This site on bacterial excinuclease ABC subunit C posed a mixed chemical problem. A binder had to cover a patch of tyrosine and aliphatic side chains while satisfying the polar groups around it: amides, acids and the exposed backbone of a loop.

Target sequence: MFYTYIIYSESTDSYYTGYTSVGVESRVAKHNKGGNRSTKSGIPWQVVYCKSLRSKTEAIKWENFIKDQKSRQFIEKLINSEENECDIAQQ

Starting nanobody sequence: QVQLVESGGGSVQAGGSLRLSCAASGNISTIKIMGWFRQAPGKEREGVAALDVRRGSTYYADSVKGRFTVSLDNAKNTVYLQMNSLKPEDTALYYCAAGLQALDPLLLKGFLYKYWGQGTQVTVSA

Numbering is sequential along each chain, not by an antibody scheme. All structures and effects on binding were computed rather than measured, and may be mistaken.

The nanobody initially relied on CDR3, its third binding loop. Its Leu103, Leu106 and Phe111 covered the nonpolar patch, Asp104 made a backbone hydrogen bond to target Gln46, and Lys109 paired with target Glu10. From CDR1, Lys32 formed a salt bridge with target Asp87. Each trial made one substitution in the reference, the best nanobody so far.

## Trial 1: Leu106 to Phe

Binder Leu106 rested against target Tyr8 and Gln46. Phenylalanine here was predicted to weaken binding greatly. No reliable pose emerged, so a poor fit for the larger ring was only a guess.

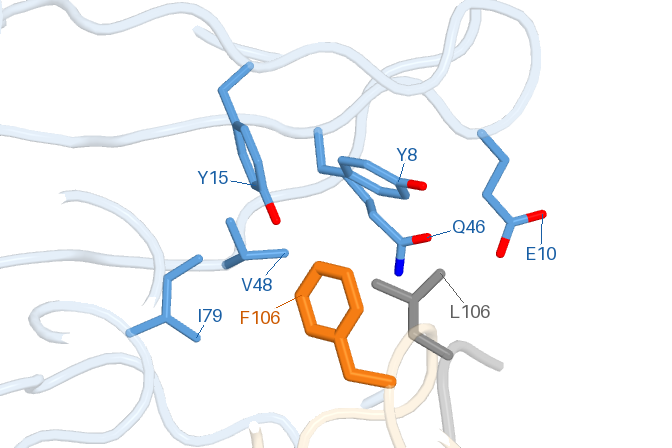
Leu106 to Phe near target Tyr8 and Gln46, with the old side chain gray, the new one orange and target residues blue. Each close-up shows one of several predicted models, with close polar atoms joined by dashes; the text goes by what most predictions agree on, which may be fewer bonds.

## Trial 2: Gln101 to Arg

Binder Gln101 lay against target Asn84. With arginine, predicted binding was stronger, and this design became the reference. Arg101 kept that contact and hydrogen-bonded to the backbone of target Ser81, Glu82 and Asn84, probably because its guanidinium can donate to several carbonyls at once. Elsewhere, binder Phe111 gained contact with target Val48, and the Lys32 salt bridge was lost.

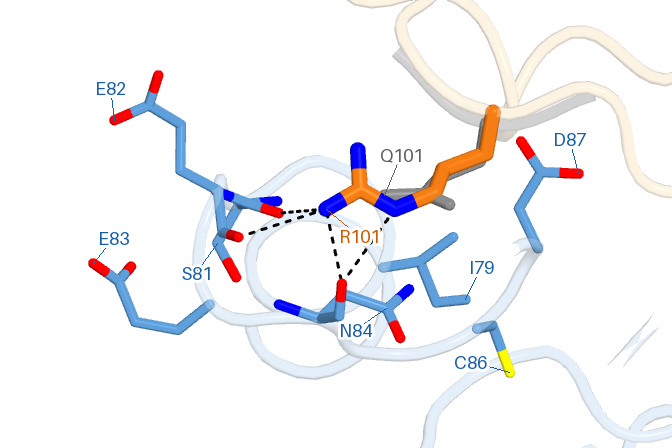
Gln101 to Arg beside target Ser81, Glu82 and Asn84.

## Trial 3: Leu103 to Phe

Binder Leu103 now touched target Val48 and Asp87. The phenylalanine variant was predicted to bind worse. Its ring met target Val48 and Cys86, an exchange that did not explain the loss.

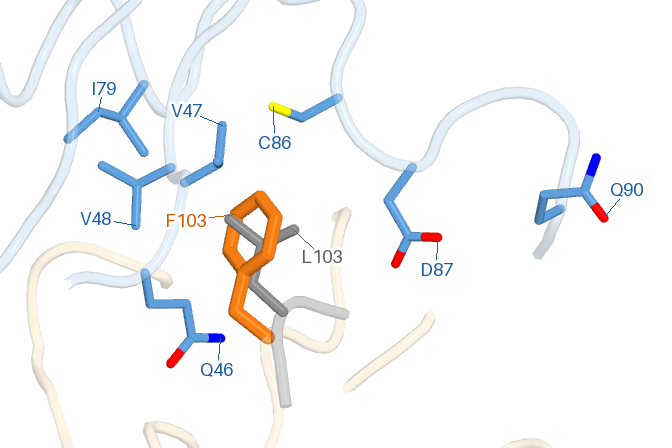
Leu103 to Phe near target Val48, Cys86 and Asp87.

## Trial 4: Ala102 to Pro

Binder Ala102 only grazed target Asp87 and Gln90. Proline was predicted to be harmless but no help, and was not kept. It too brushed Asp87, suggesting a peripheral position.

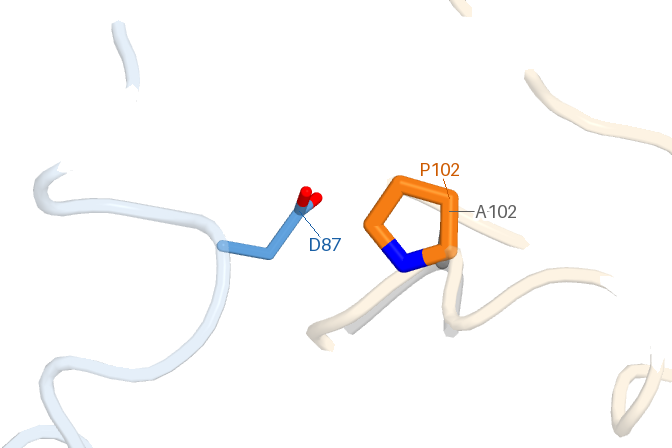
Ala102 to Pro beside target Asp87.

## Trial 5: Leu103 to Lys

Lysine replaced binder Leu103, which sat on target Val48 and Asp87. The substitution was computed to be highly unfavorable. Lys103 left both for target Val47, hydrogen-bonding to its backbone, while binder Arg101 and Pro105 gained contacts. These probably could not offset trading nonpolar cover for a charge.

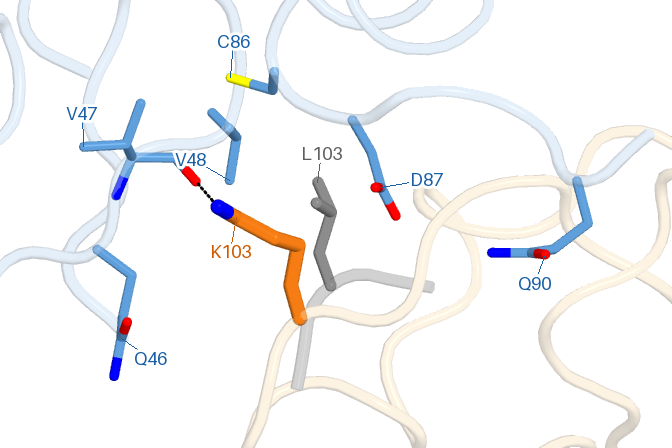
Leu103 to Lys near target Val47 and Val48.

## Trial 6: Leu112 to Ile

Binder Leu112 made only glancing contact with target Ile79 and Asn80. Isoleucine was predicted to strengthen binding and was carried forward with Arg101. Ile112 merely skimmed Asn80, while binder Arg101 gained contact with target Asp87. Direct contacts offered little explanation; the β-branched side chain may have adjusted the loop's shape.

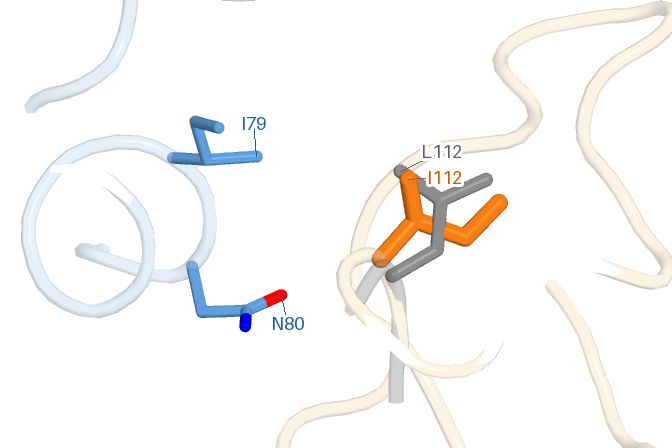
Leu112 to Ile beside target Ile79 and Asn80.

## Trial 7: Leu100 to Trp

Binder Leu100 lightly touched target Asn80, Ser81, Glu82 and Asp87. Predicted binding was much weaker with tryptophan. The complex could not be placed with confidence; perhaps the indole was too bulky beside the target loop.

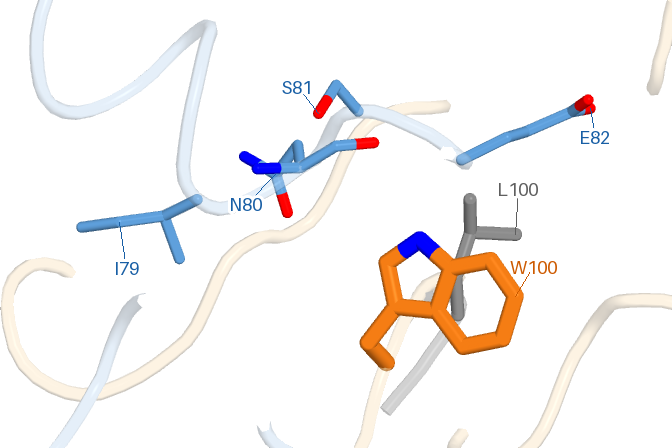
Leu100 to Trp, overlaid on the reference pose near target Asn80, Ser81 and Glu82.

## Trial 8: Ala102 to Pro

In the reference carrying Ile112, binder Ala102 just reached target Asp87. Proline again left predicted binding essentially unchanged, and alanine stayed. The same faint contact remained, so stiffening the backbone here apparently added little.

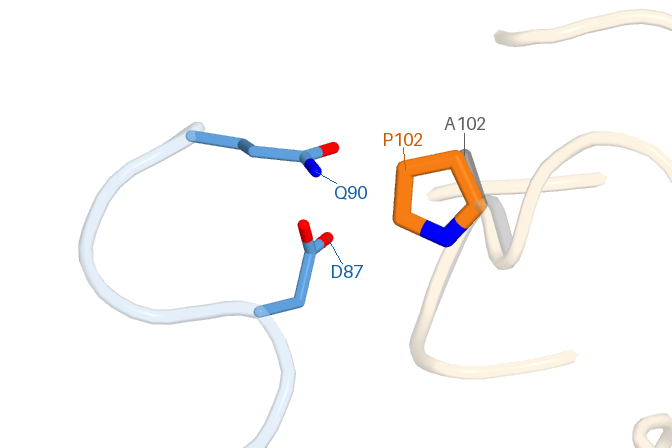
Ala102 to Pro near target Asp87 and Gln90.

## Trial 9: Leu103 to Trp

Binder Leu103 was now seated on target Val48 alone. Tryptophan was predicted to be harmful. It spread across target Val47, Val48 and Cys86, and binder Leu106 and Lys114 gained interactions, but Arg101 lost contact with target Asp87. Accommodating the indole may have strained the loop.

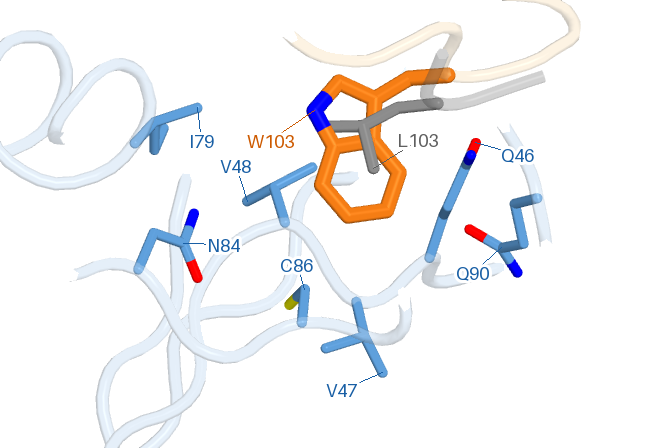
Leu103 to Trp near target Val47, Val48 and Cys86.

## Trial 10: Pro105 to Ser

Binder Pro105 scarcely met target Gln46. The serine variant was predicted to bind about as well and was not adopted. Ser105 hydrogen-bonded to Gln46, but that bond may simply have replaced one with water.

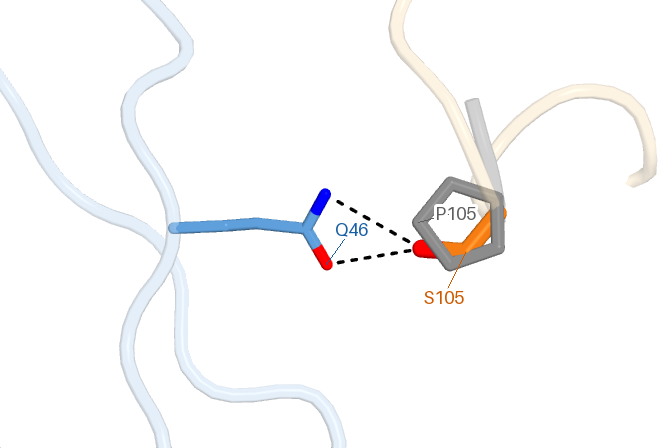
Pro105 to Ser beside target Gln46.

## Trial 11: Lys114 to Tyr

Binder Lys114 leaned on target Asn80. Tyrosine was predicted to weaken binding sharply. It found no consistent partner on the target, suggesting that lysine's flexible reach, or its charge near an acidic loop, mattered.

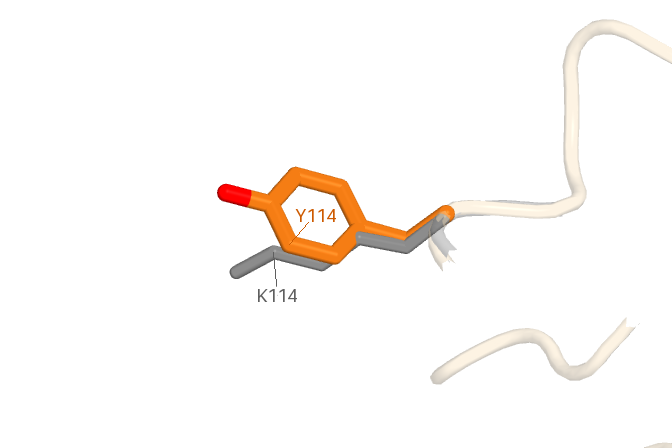
Lys114 to Tyr, with the reference binder overlaid on the variant's pose and no target residue close enough to draw.

## Trial 12: Leu106 to Phe

Binder Leu106 still contacted target Tyr8 and Gln46 when phenylalanine was tried alongside Arg101 and Ile112. Once more, the variant was predicted to bind far worse. This time the ring could be placed, against target Tyr8, Tyr15, Val48 and Ile79, without the Gln46 contact. Reaching further across the patch may have disturbed how the rest of CDR3 sat.

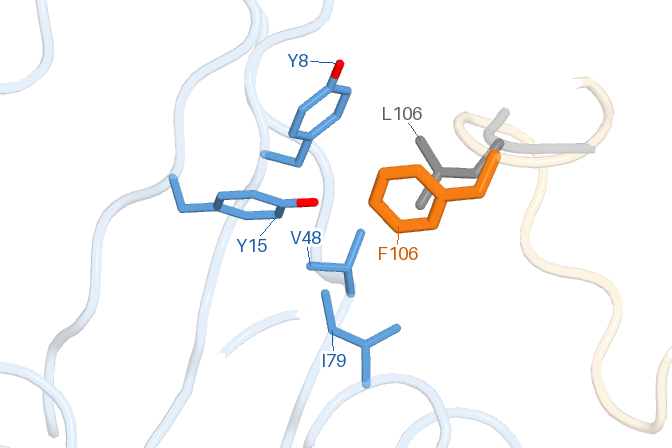
Leu106 to Phe near target Tyr8, Tyr15, Val48 and Ile79, with the reference binder overlaid on the variant's pose.

## Trial 13: Tyr113 to Asp

Binder Tyr113 had only marginal contact with target Asn80. Aspartate was computed to be very unfavorable. It gave no dependable pose, and so slight an original contact could not explain the loss; the tyrosine may have supported the nanobody's own loop.

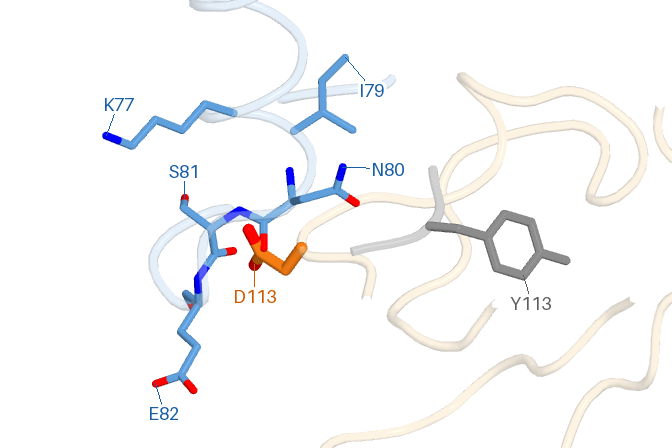
Tyr113 to Asp, overlaid on the reference pose near target Asn80 and Glu82.

## Trial 14: Tyr113 to Arg

Arginine next replaced binder Tyr113, at the fringe of target Asn80. Predicted binding was far weaker. The pose was again uncertain, and similar outcomes with opposite charges argued against simple electrostatic repulsion.

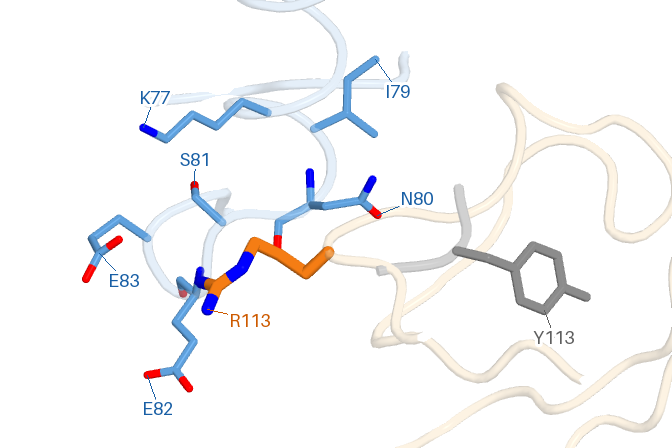
Tyr113 to Arg, overlaid on the reference pose near target Lys77, Asn80 and Glu82.

## Trial 15: Leu106 to Thr

Binder Leu106, against target Tyr8 and Gln46, was exchanged for the smaller, polar threonine. This was predicted to be very harmful. No trustworthy pose resulted. Together with the phenylalanine trials, this suggested a need for both leucine's shape and its nonpolar character.

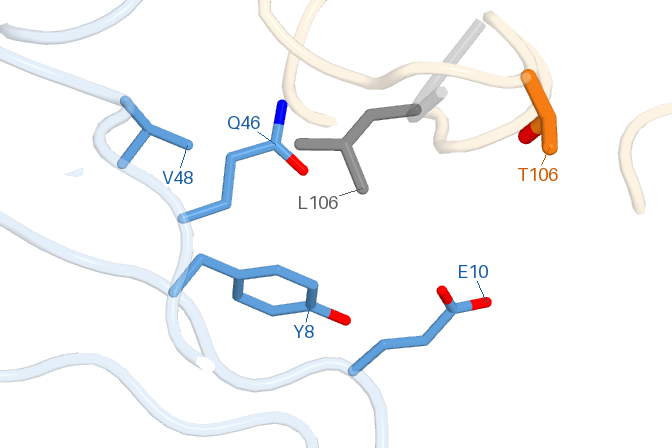
Leu106 to Thr, overlaid on the reference pose near target Tyr8 and Gln46.

## Trial 16: Arg101 to Phe

Binder Arg101 hydrogen-bonded to the backbone of target Ile79, Ser81, Glu82 and Asn84, and lay against Asn84 and Asp87. Phenylalanine was predicted to weaken binding severely. The binding mode was unresolved, plausibly because the ring could donate none of those bonds.

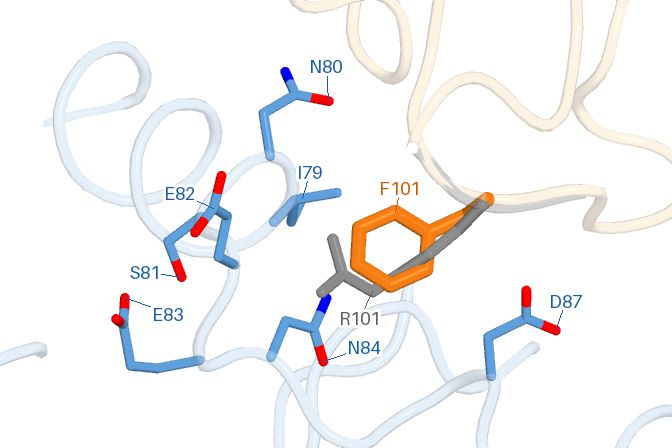
Arg101 to Phe, overlaid on the reference pose near target Ser81, Glu82 and Asn84.

## Trial 17: Arg101 to Lys

Lysine preserved the charge of binder Arg101, which engaged that same stretch of target backbone. The variant was predicted to bind worse, though less drastically than with phenylalanine. Lys101 held only target Asn84, by packing and a bond to its backbone, while binder Leu103 gained a backbone hydrogen bond to target Gln46. Charge alone apparently could not replace the broad guanidinium.

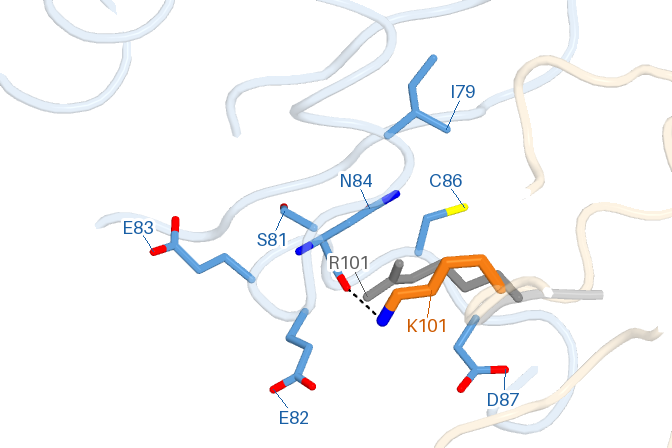
Arg101 to Lys beside target Ser81, Glu82 and Asn84.

## Trial 18: Tyr113 to Val

Nonpolar valine replaced binder Tyr113, which hardly touched target Asn80. The substitution was computed to be strongly unfavorable. No convincing pose was found. Hydrophobicity alone seemed insufficient, consistent with a structural role for the tyrosine.

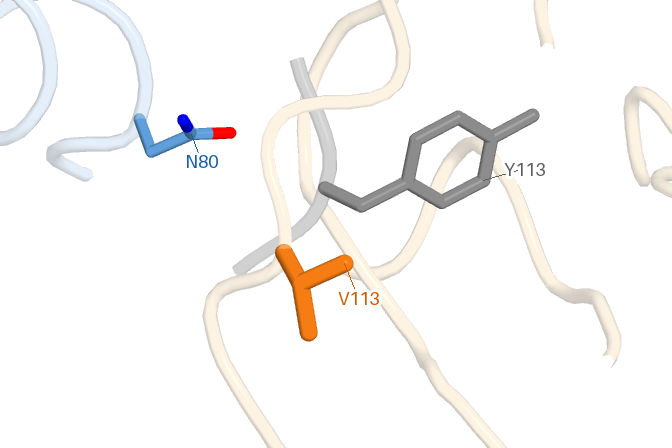
Tyr113 to Val beside target Asn80.

## Trial 19: Leu103 to Phe

Binder Leu103, resting on target Val48, was changed to phenylalanine with Ile112 now present. The variant was predicted to bind better and became the reference. Phe103 covered target Val48, Ile79 and Cys86, and binder Arg101 traded packing against target Asp87 for Cys86. In trial 3 the ring had not engaged Ile79. The two variants differed only at binder position 112, so isoleucine may have let the ring settle further onto the patch.

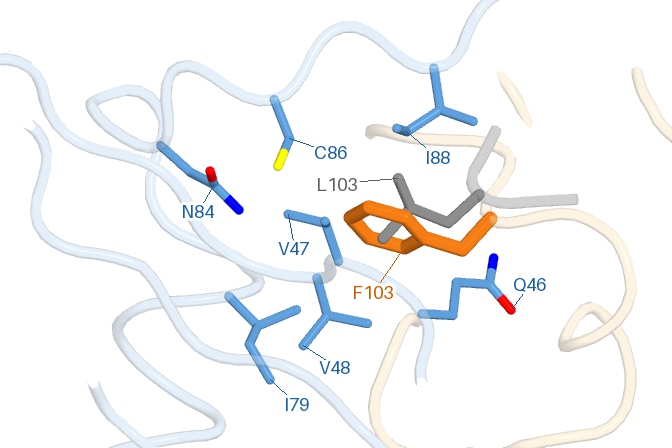
Leu103 to Phe near target Val48, Ile79 and Cys86.

## What the target favored

The best design combined Gln101 to Arg, Leu112 to Ile and Leu103 to Phe, and was predicted to bind far better than the starting nanobody, with a confidently modelled interface.

Final sequence: QVQLVESGGGSVQAGGSLRLSCAASGNISTIKIMGWFRQAPGKEREGVAALDVRRGSTYYADSVKGRFTVSLDNAKNTVYLQMNSLKPEDTALYYCAAGLRAFDPLLLKGFIYKYWGQGTQVTVSA

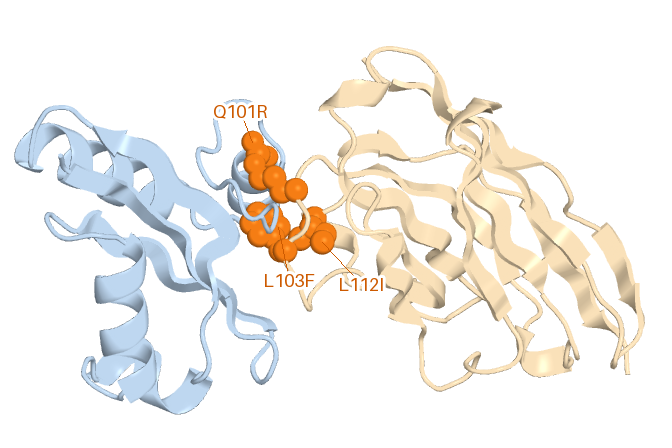
The final complex, with the target pale blue, the binder pale orange and the substituted side chains as orange spheres.

The predictions favored a CDR3 that joined backbone recognition to closely fitted nonpolar packing. Binder position 101 did best with arginine, finally bonded to the backbone of target Ile79, Ser81, Asn84 and Cys86. Position 103 favored phenylalanine when Ile112 accompanied it, and position 106 favored leucine against target Tyr8 and Gln46. Binder Phe111 packed against target Tyr8, Tyr15, Glu76 and Ile79, but like binder Asp104 and Lys109 it was never varied.

The predictions argued against tryptophan at binder positions 100 and 103, lysine at 103 and tyrosine at 114, and against replacing Tyr113 despite its slight contact. Positions 102 and 105 tolerated the substitutions tried, without gain. Overall they favored side chains that fitted both the target and the surrounding loop, and added contacts alone were a poor guide.